Mutating a minibinder against a NUDIX hydrolase

The target is a NUDIX hydrolase from Hyphomicrobiales.

Target sequence: MAALPLRLSEAGRPELLVVTSRETRRWIVPKGWPMKGLKDHKAAAIEALEEAGVRGTMLRRAAGHYSYWRRTRTDFRLTDVVAYALKVETVLAEWKEREQREARWANLLDAADLVADPELSTLIVRLPLDAKVMKFLGWKMPG

Starting binder sequence: QRAITEAEREKLRKLTREEAIEVLKEAIEEGDPEIMAELLEIQSKKGQGKIARKLVKKYLKRIMQ

Predicted starting complex, target first:
Amino acid sequence: MAALPLRLSEAGRPELLVVTSRETRRWIVPKGWPMKGLKDHKAAAIEALEEAGVRGTMLRRAAGHYSYWRRTRTDFRLTDVVAYALKVETVLAEWKEREQREARWANLLDAADLVADPELSTLIVRLPLDAKVMKFLGWKMPG
Amino acid sequence: QRAITEAEREKLRKLTREEAIEVLKEAIEEGDPEIMAELLEIQSKKGQGKIARKLVKKYLKRIMQ
């Protein structure tokens, strides 16, 4: 599962927080494995805190999913990730993985260009078209 | 502004790549975000999402300025 950390900029436009992966330094979103006994949106919130230093309100409904090729010791494995929108309310100065990852706020179209995975890029481009996610964030598509 | 029915989703899934791009262009012209979102999802899952993504990004750049 993954978190999509979202905010409105000063200009009132949606932004997404992207982070680099630790080893390959590719632009991704905070993600991790399911946690036993924990709902996936809550697990995604923990990953956002640990990897990107943000907290806020999670939308319980998944915003989408994407697949990517995860490198293992011996091969690549197609890995499905379910993504949940996080309306960021707090940005911390210090967090667990601060020294291991770069973090960047970008408008959604720039974020879609930055991320390494094509399906994640598509999911990000789709976000402004998702009325439930955008209403949750407090943004209205221009009419 | 209406939600897409499952029957409509199934019809969209059966489109060829070329048909889907034409329907997407029509949805962009009409400003129908539900169809745009569905075609983005469908085309991406078929491994055919690059053109759809480019078209929707161009639309979003125009309206979000």

All structures and binding outcomes here are computational predictions, and none comes from an assay.

1. Is binding increased, decreased or unchanged when the starting binder receives p.Lys57Arg and p.Tyr59Met? Prediction: Decreased. In binder helix 4, Lys57 forms a salt bridge with target Asp113 and lies against target Val125, while Tyr59 only grazes target Met141. Arginine keeps the positive charge, but the mutant cannot be placed reliably on the target, so contacts do not explain the loss. The starting design remains the best design so far.

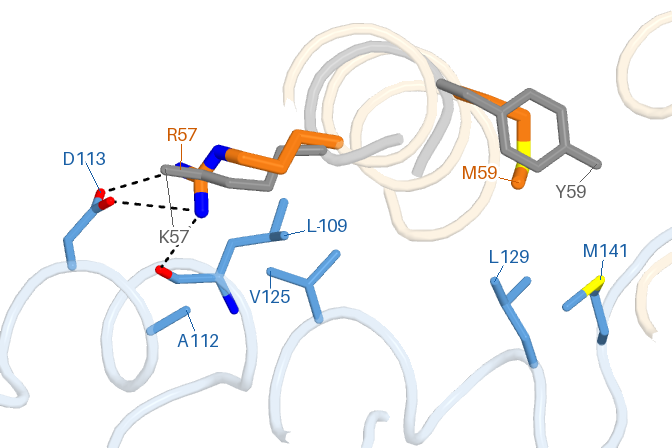
Mutations p.Lys57Arg and p.Tyr59Met near target Asp113, Val125 and Met141, with old side chains gray, new ones orange and target residues blue. Throughout, dashed lines are the polar contacts of just the one model drawn; the description keeps to bonds found in a majority of the models.

2. Do p.Lys57Arg and p.Leu60Met leave affinity intact? Prediction: No, affinity drops sharply. Binder Leu60 normally nestles among the hydrophobic target residues Leu109, Val125 and Pro128. The mutant alters both this residue and the salt-bridging lysine, and its binding geometry is too uncertain to interpret. Neither mutation is kept.

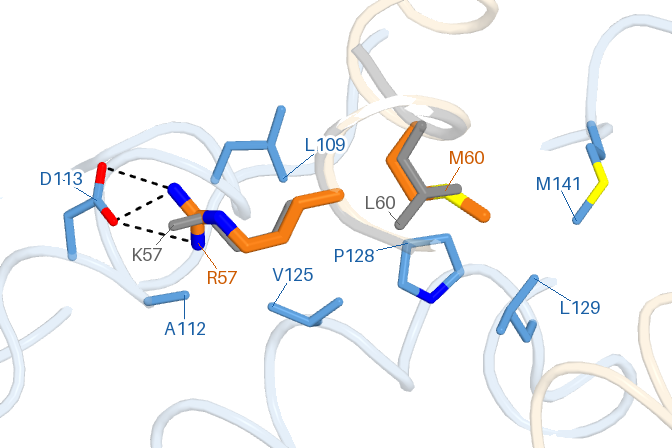
Mutations p.Lys57Arg and p.Leu60Met near target Leu109, Asp113, Val125 and Pro128.

3. Is the mutant with p.Leu40Gln and p.Met64Gln a stronger or weaker binder than the best design so far? Prediction: Much weaker. Leu40, in binder helix 3, rests on target Thr122, Val125 and Arg126. Binder Met64, in a loop, touches target Pro14, Pro128 and Trp139, and its backbone hydrogen-bonds to target Arg13. No dependable model of the new complex emerges. Polar amides plausibly substitute poorly for these greasy side chains, though their separate effects are unknown. Both are discarded.

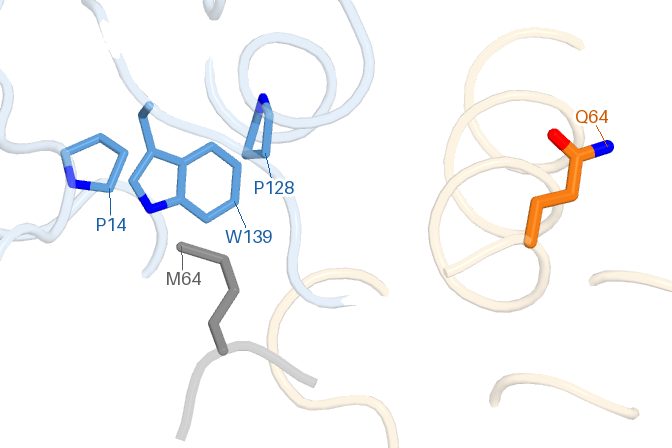
Mutation p.Met64Gln, overlaid on the earlier design's pose, with target Pro14, Pro128 and Trp139.

4. Is the binder improved by p.Leu60Met alone? Prediction: It appears not; binding worsens. Methionine still meets target Leu109 and Pro128 but trades Val125 for Leu129. Both side chains are hydrophobic, so the likely difference is shape: flexible, unbranched methionine may fill this site less snugly. Leucine stays.

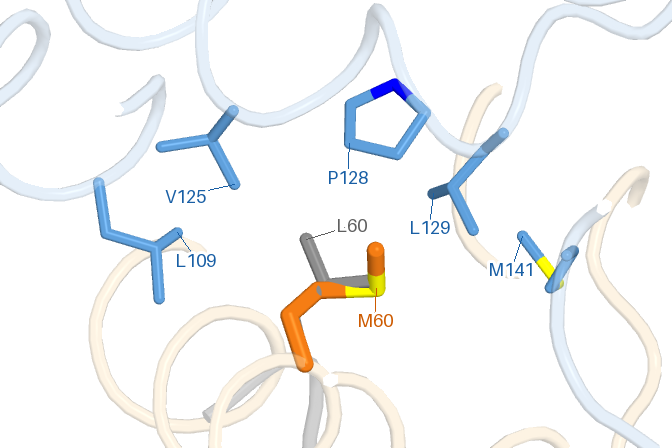
Mutation p.Leu60Met among target Leu109, Val125, Pro128 and Leu129.

5. Does p.Glu41Tyr reduce how well the binder holds onto the target? Prediction: No, the hold becomes firmer. Glu41, in binder helix 3, forms a salt bridge with target Arg126. Tyrosine instead lies against both Arg126 and target His65, and hydrogen-bonds to the histidine. Hydrogen bonds also appear from the binder's Ala37 backbone to target Arg126 and from binder Lys45 to target Ser67. A broad ring seems to be worth more here than the charge pair. This mutant becomes the best design so far.

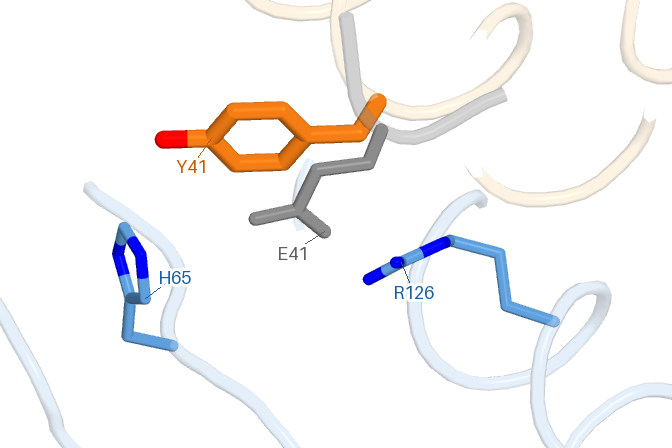
Mutation p.Glu41Tyr beside target His65 and Arg126.

6. Is the pair p.Arg53Glu and p.Val56Tyr affinity-enhancing, affinity-reducing or affinity-neutral? Prediction: Affinity-reducing. In binder helix 4, Arg53 hydrogen-bonds to target Thr122 and the target's Pro118 backbone, while Val56 touches target Val125. The new glutamate pairs with target Arg126, and the tyrosine reaches target Leu129 and bonds to the Val125 backbone. The binder shifts, however, losing its Ala37 and Tyr41 hydrogen bonds and the contact of Leu40 with target Thr122. The new interactions probably fail to repay that disturbance of helix 3, and the pair is dropped.

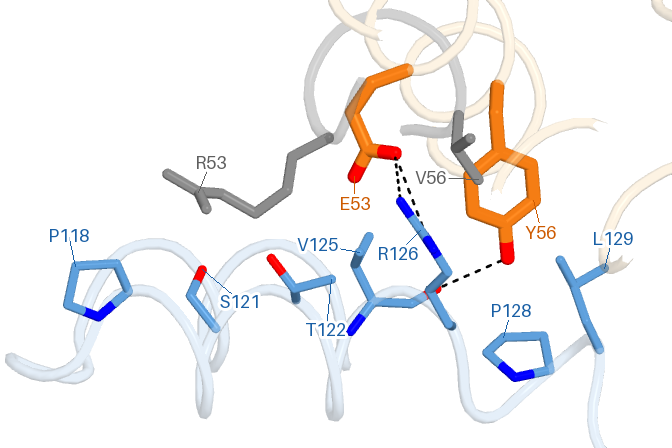
Mutations p.Arg53Glu and p.Val56Tyr near target Pro118, Thr122, Val125, Arg126 and Leu129.

7. Is binding increased, decreased or unchanged by p.Leu60Ile? Prediction: Decreased. In the best design so far, Leu60 touches target Leu109 and Pro128. Isoleucine keeps both and adds target Val125, while binder Tyr59 gains target Leu129, so the contacts alone do not account for the decline. Branching closer to the backbone may suit this helical site less well. Leucine is retained.

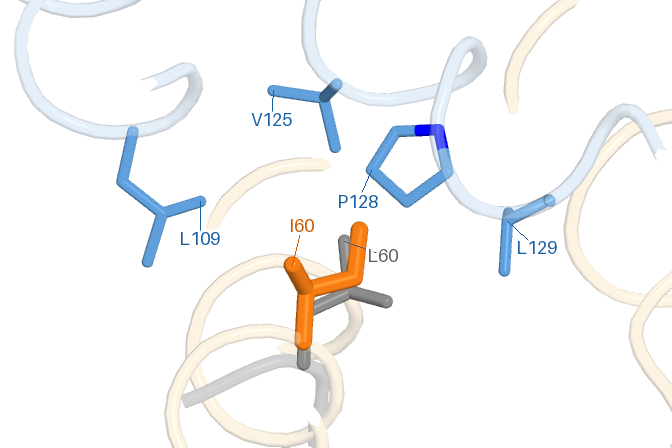
Mutation p.Leu60Ile among target Leu109, Val125, Pro128 and Leu129.

8. Do p.Ser44Gln and p.Ile63Val leave affinity where it is? Prediction: No, affinity actually increases. Ser44, in binder helix 3, touches and hydrogen-bonds to target Thr122. Glutamine does the same while extending to target Pro118 and Glu119. In helix 4, valine preserves isoleucine's contact with target Met141. Binder Lys45 loses its bond to target Ser67. Glutamine's reach is a plausible source of the gain, but neither mutation is tested alone. Both are carried forward.

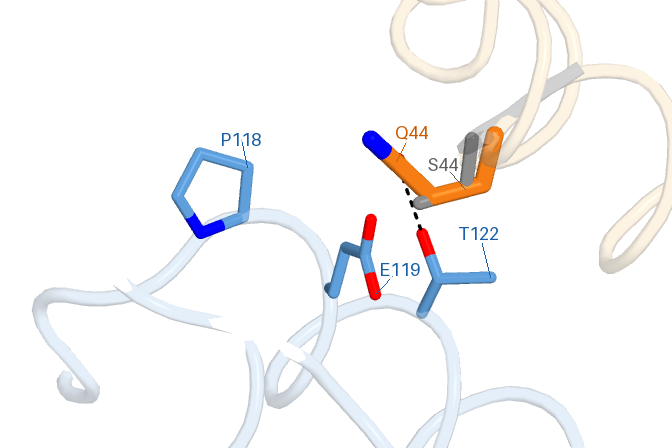
Mutation p.Ser44Gln beside target Pro118, Glu119 and Thr122.

9. Is the p.Tyr41Glu mutant a stronger or weaker binder than the best design so far? Prediction: Weaker. Glutamate restores the salt bridge with target Arg126 but gives up target His65. The binder also loses the Ala37 backbone bond to Arg126, and its Gln44 and Lys45 no longer rest on target Pro118 and Glu119, respectively. The reversal suggests that the ring helps seat its neighbours too. Tyrosine stays.

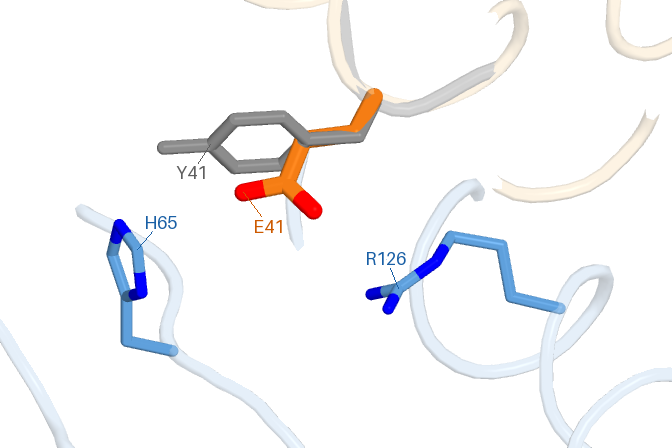
Mutation p.Tyr41Glu beside target His65 and Arg126.

10. Is the binder improved by p.Pro33His and p.Lys57Met? Prediction: It appears so. In binder helix 3, histidine keeps proline's contact with target Leu129 and adds target Met141. Methionine, like lysine, lies against target Leu109 and Val125, but it cannot form the salt bridge with Asp113. Binder Arg53 also gains target Val125, and binder Met64 gains target Met141. Better coverage of hydrophobic surface may outweigh the lost charge pair, although the credit cannot be divided. Both mutations join the best design so far.

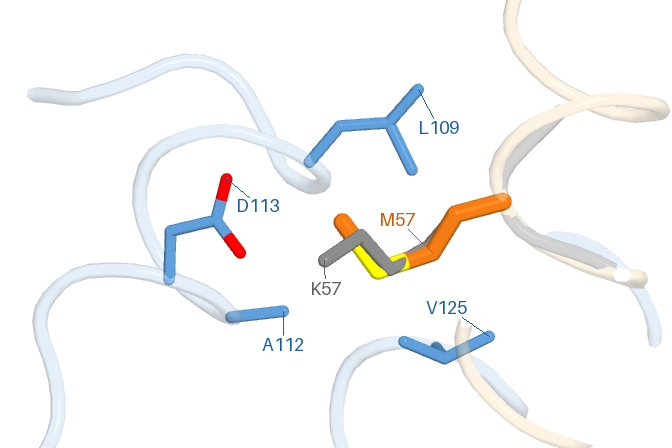
Mutation p.Lys57Met near target Leu109, Ala112, Asp113 and Val125.

11. Do p.Ala3Pro and p.Tyr41Val loosen the binder's hold on the target? Prediction: Yes, the hold is reduced. Binder position 3 lies in a loop and makes no lasting target contact with either side chain. Valine at 41 still touches target Arg126 but misses His65, and the binder's Ala37 backbone bond disappears. Valine is probably too short to stand in for the ring. Neither mutation is kept.

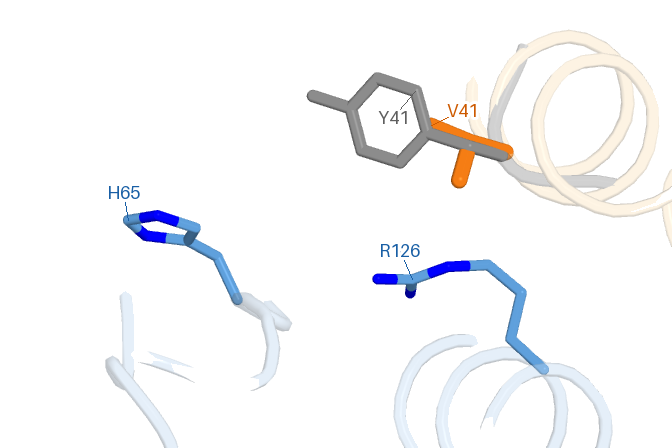
Mutation p.Tyr41Val beside target His65 and Arg126.

12. Is the pair p.Ala3Pro and p.Ile51Glu affinity-enhancing, affinity-reducing or affinity-neutral? Prediction: Roughly affinity-neutral. Neither binder position 3 nor position 51, in helix 4, engages the target steadily before or after. The backbone bond from binder Met64 to target Arg13 is lost at no evident cost. Since proline seems tolerated, valine is the likelier cause of the previous mutant's decline. The best design so far is unchanged.

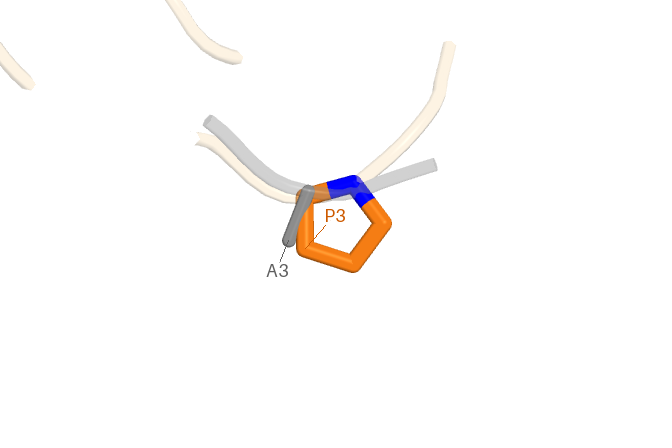
Mutation p.Ala3Pro, with no target residue near enough to draw.

13. Is binding increased, decreased or unchanged by p.Leu40Asn with p.Leu60Ile? Prediction: Greatly decreased. Binder Leu40 presses against target Thr122 and Arg126, whereas polar asparagine only brushes Thr122 and Val125. Binder Tyr41 comes away from target His65 and Arg126, and the Ala37 backbone bond breaks. Isoleucine adds target Val125 and Leu129, and binder Arg53 pairs with target Asp113, without making up the loss. Isoleucine is unfavorable alone in mutant 7, but the steeper fall suggests that Leu40 helps anchor helix 3. Both mutations are discarded.

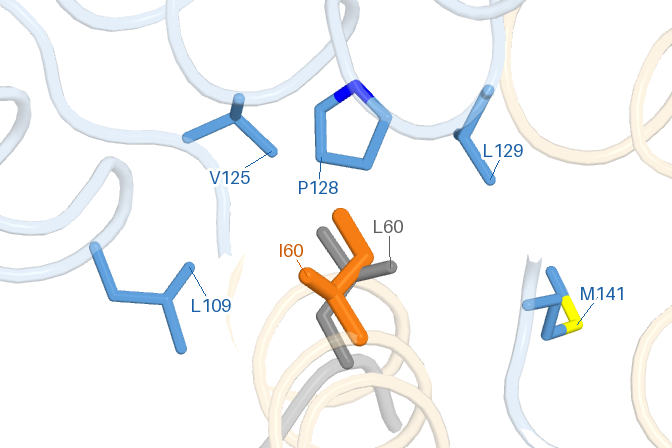
Mutation p.Leu60Ile among target Leu109, Val125, Pro128, Leu129 and Met141.

14. Do p.Gln44Leu and p.Lys61Ser leave affinity intact? Prediction: No, affinity drops. Leucine touches target Glu119 and Thr122 but lacks glutamine's hydrogen bond to Thr122 and its contact with Pro118. In binder helix 4, Lys61 leans on target Leu109, which serine hardly reaches. Binder Arg53 gains bonds to target Ala112 and Asp113, while binder Tyr41 loses target His65. The missing polar tip at 44 may matter, though either mutation could contribute. Neither is adopted.

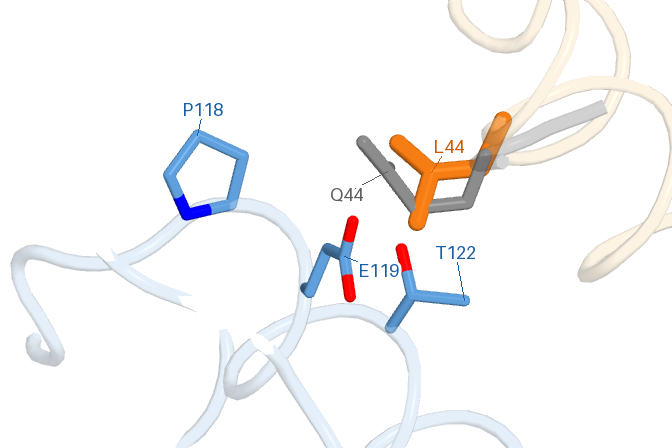
Mutation p.Gln44Leu beside target Pro118, Glu119 and Thr122.

15. Is the mutant with p.Gln44Glu and p.Lys61Arg a stronger or weaker binder than the best design so far? Prediction: Neither, about on par with it. Glutamate, close to glutamine in shape, keeps the contacts with target Pro118, Glu119 and Thr122, including the hydrogen bond. Arginine stays on target Leu109 and adds a salt bridge with target Asp113. Both mutations may be neutral, or their effects may cancel. They are not carried forward.

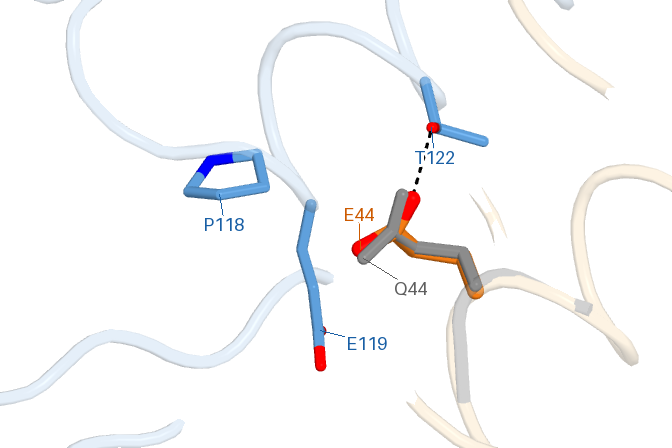
Mutation p.Gln44Glu beside target Pro118, Glu119 and Thr122.

16. Is the binder improved by p.Tyr41Phe and p.Lys61Val? Prediction: It appears not; little changes. Phenylalanine covers target His65 and Arg126 as tyrosine does, suggesting that the ring matters more than the hydroxyl. Valine scarcely meets target Leu109, so lysine's contact there looks dispensable. Binder Lys45 regains its hydrogen bond to target Ser67. The best design so far stands.

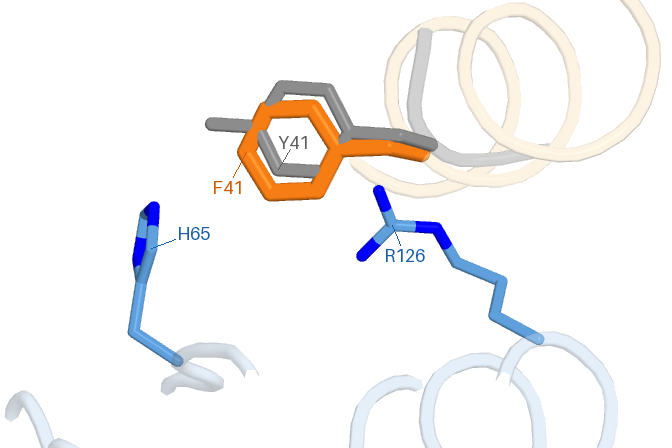
Mutation p.Tyr41Phe beside target His65 and Arg126.

17. Do p.His33Phe and p.Gln44Asn reduce how well the binder holds onto the target? Prediction: Yes, the hold is greatly reduced. Phenylalanine keeps histidine's contacts with target Leu129 and Met141, though binder Leu60 replaces Val63 against Met141. Asparagine, one carbon shorter than glutamine, touches only target Thr122 and no longer hydrogen-bonds to it. Binder Lys45 also stops resting on target Glu119. Lost reach at 44 is a reasonable explanation, but phenylalanine may share the blame. Neither mutation is kept.

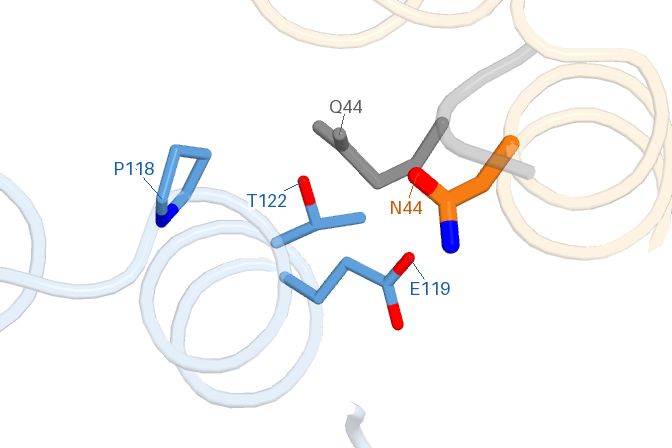
Mutation p.Gln44Asn beside target Pro118, Glu119 and Thr122.

The best design overall is mutant 10, which carries p.Pro33His, p.Glu41Tyr, p.Ser44Gln, p.Lys57Met and p.Ile63Val. It is predicted to bind far better than the starting design, and its interface is modelled with confidence.

Final binder sequence: QRAITEAEREKLRKLTREEAIEVLKEAIEEGDHEIMAELLYIQQKKGQGKIARKLVMKYLKRVMQ

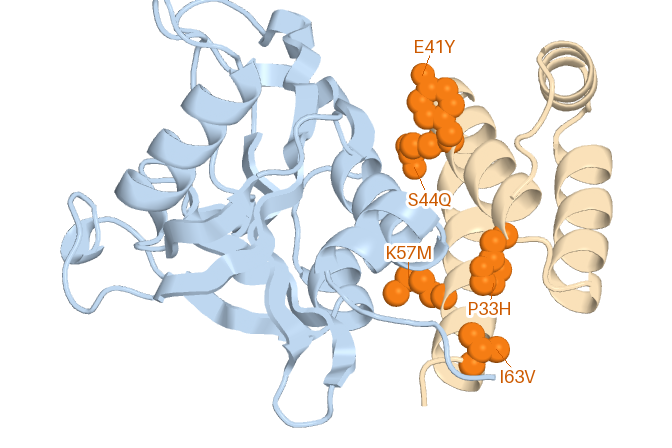
The whole final complex, with the target pale blue, the binder pale orange and side chains that differ from the start as orange spheres.

The predictions favor a binder whose helices 3 and 4 cover the target's helical surface from Pro118 to Leu129, along with Leu109 and Met141. On binder helix 3, they favor leucine at 40, an aromatic ring at 41 spanning target His65 and Arg126, and a long polar side chain at 44 that reaches target Pro118 while hydrogen-bonding to Thr122. Glutamine fills that role, as does glutamate when accompanied by binder Arg61.

On binder helix 4, leucine is preferred at 60, and Arg53 and Val56 are best left in place together. Met57 and His33 are favored as a pair, while binder Val63 and Met64 cover target Met141, with Met64 also reaching target Pro14 and Trp139. Binder positions 3, 51 and, less certainly, 61 appear tolerant.

The predictions argue against polar amides at binder positions 40 and 64 and against leucine or asparagine at 44, though all of that evidence comes from paired mutations. They also disfavor losing the ring at 41 or placing methionine or isoleucine at 60. Overall, they favor side chains of suitable shape and reach over added salt bridges.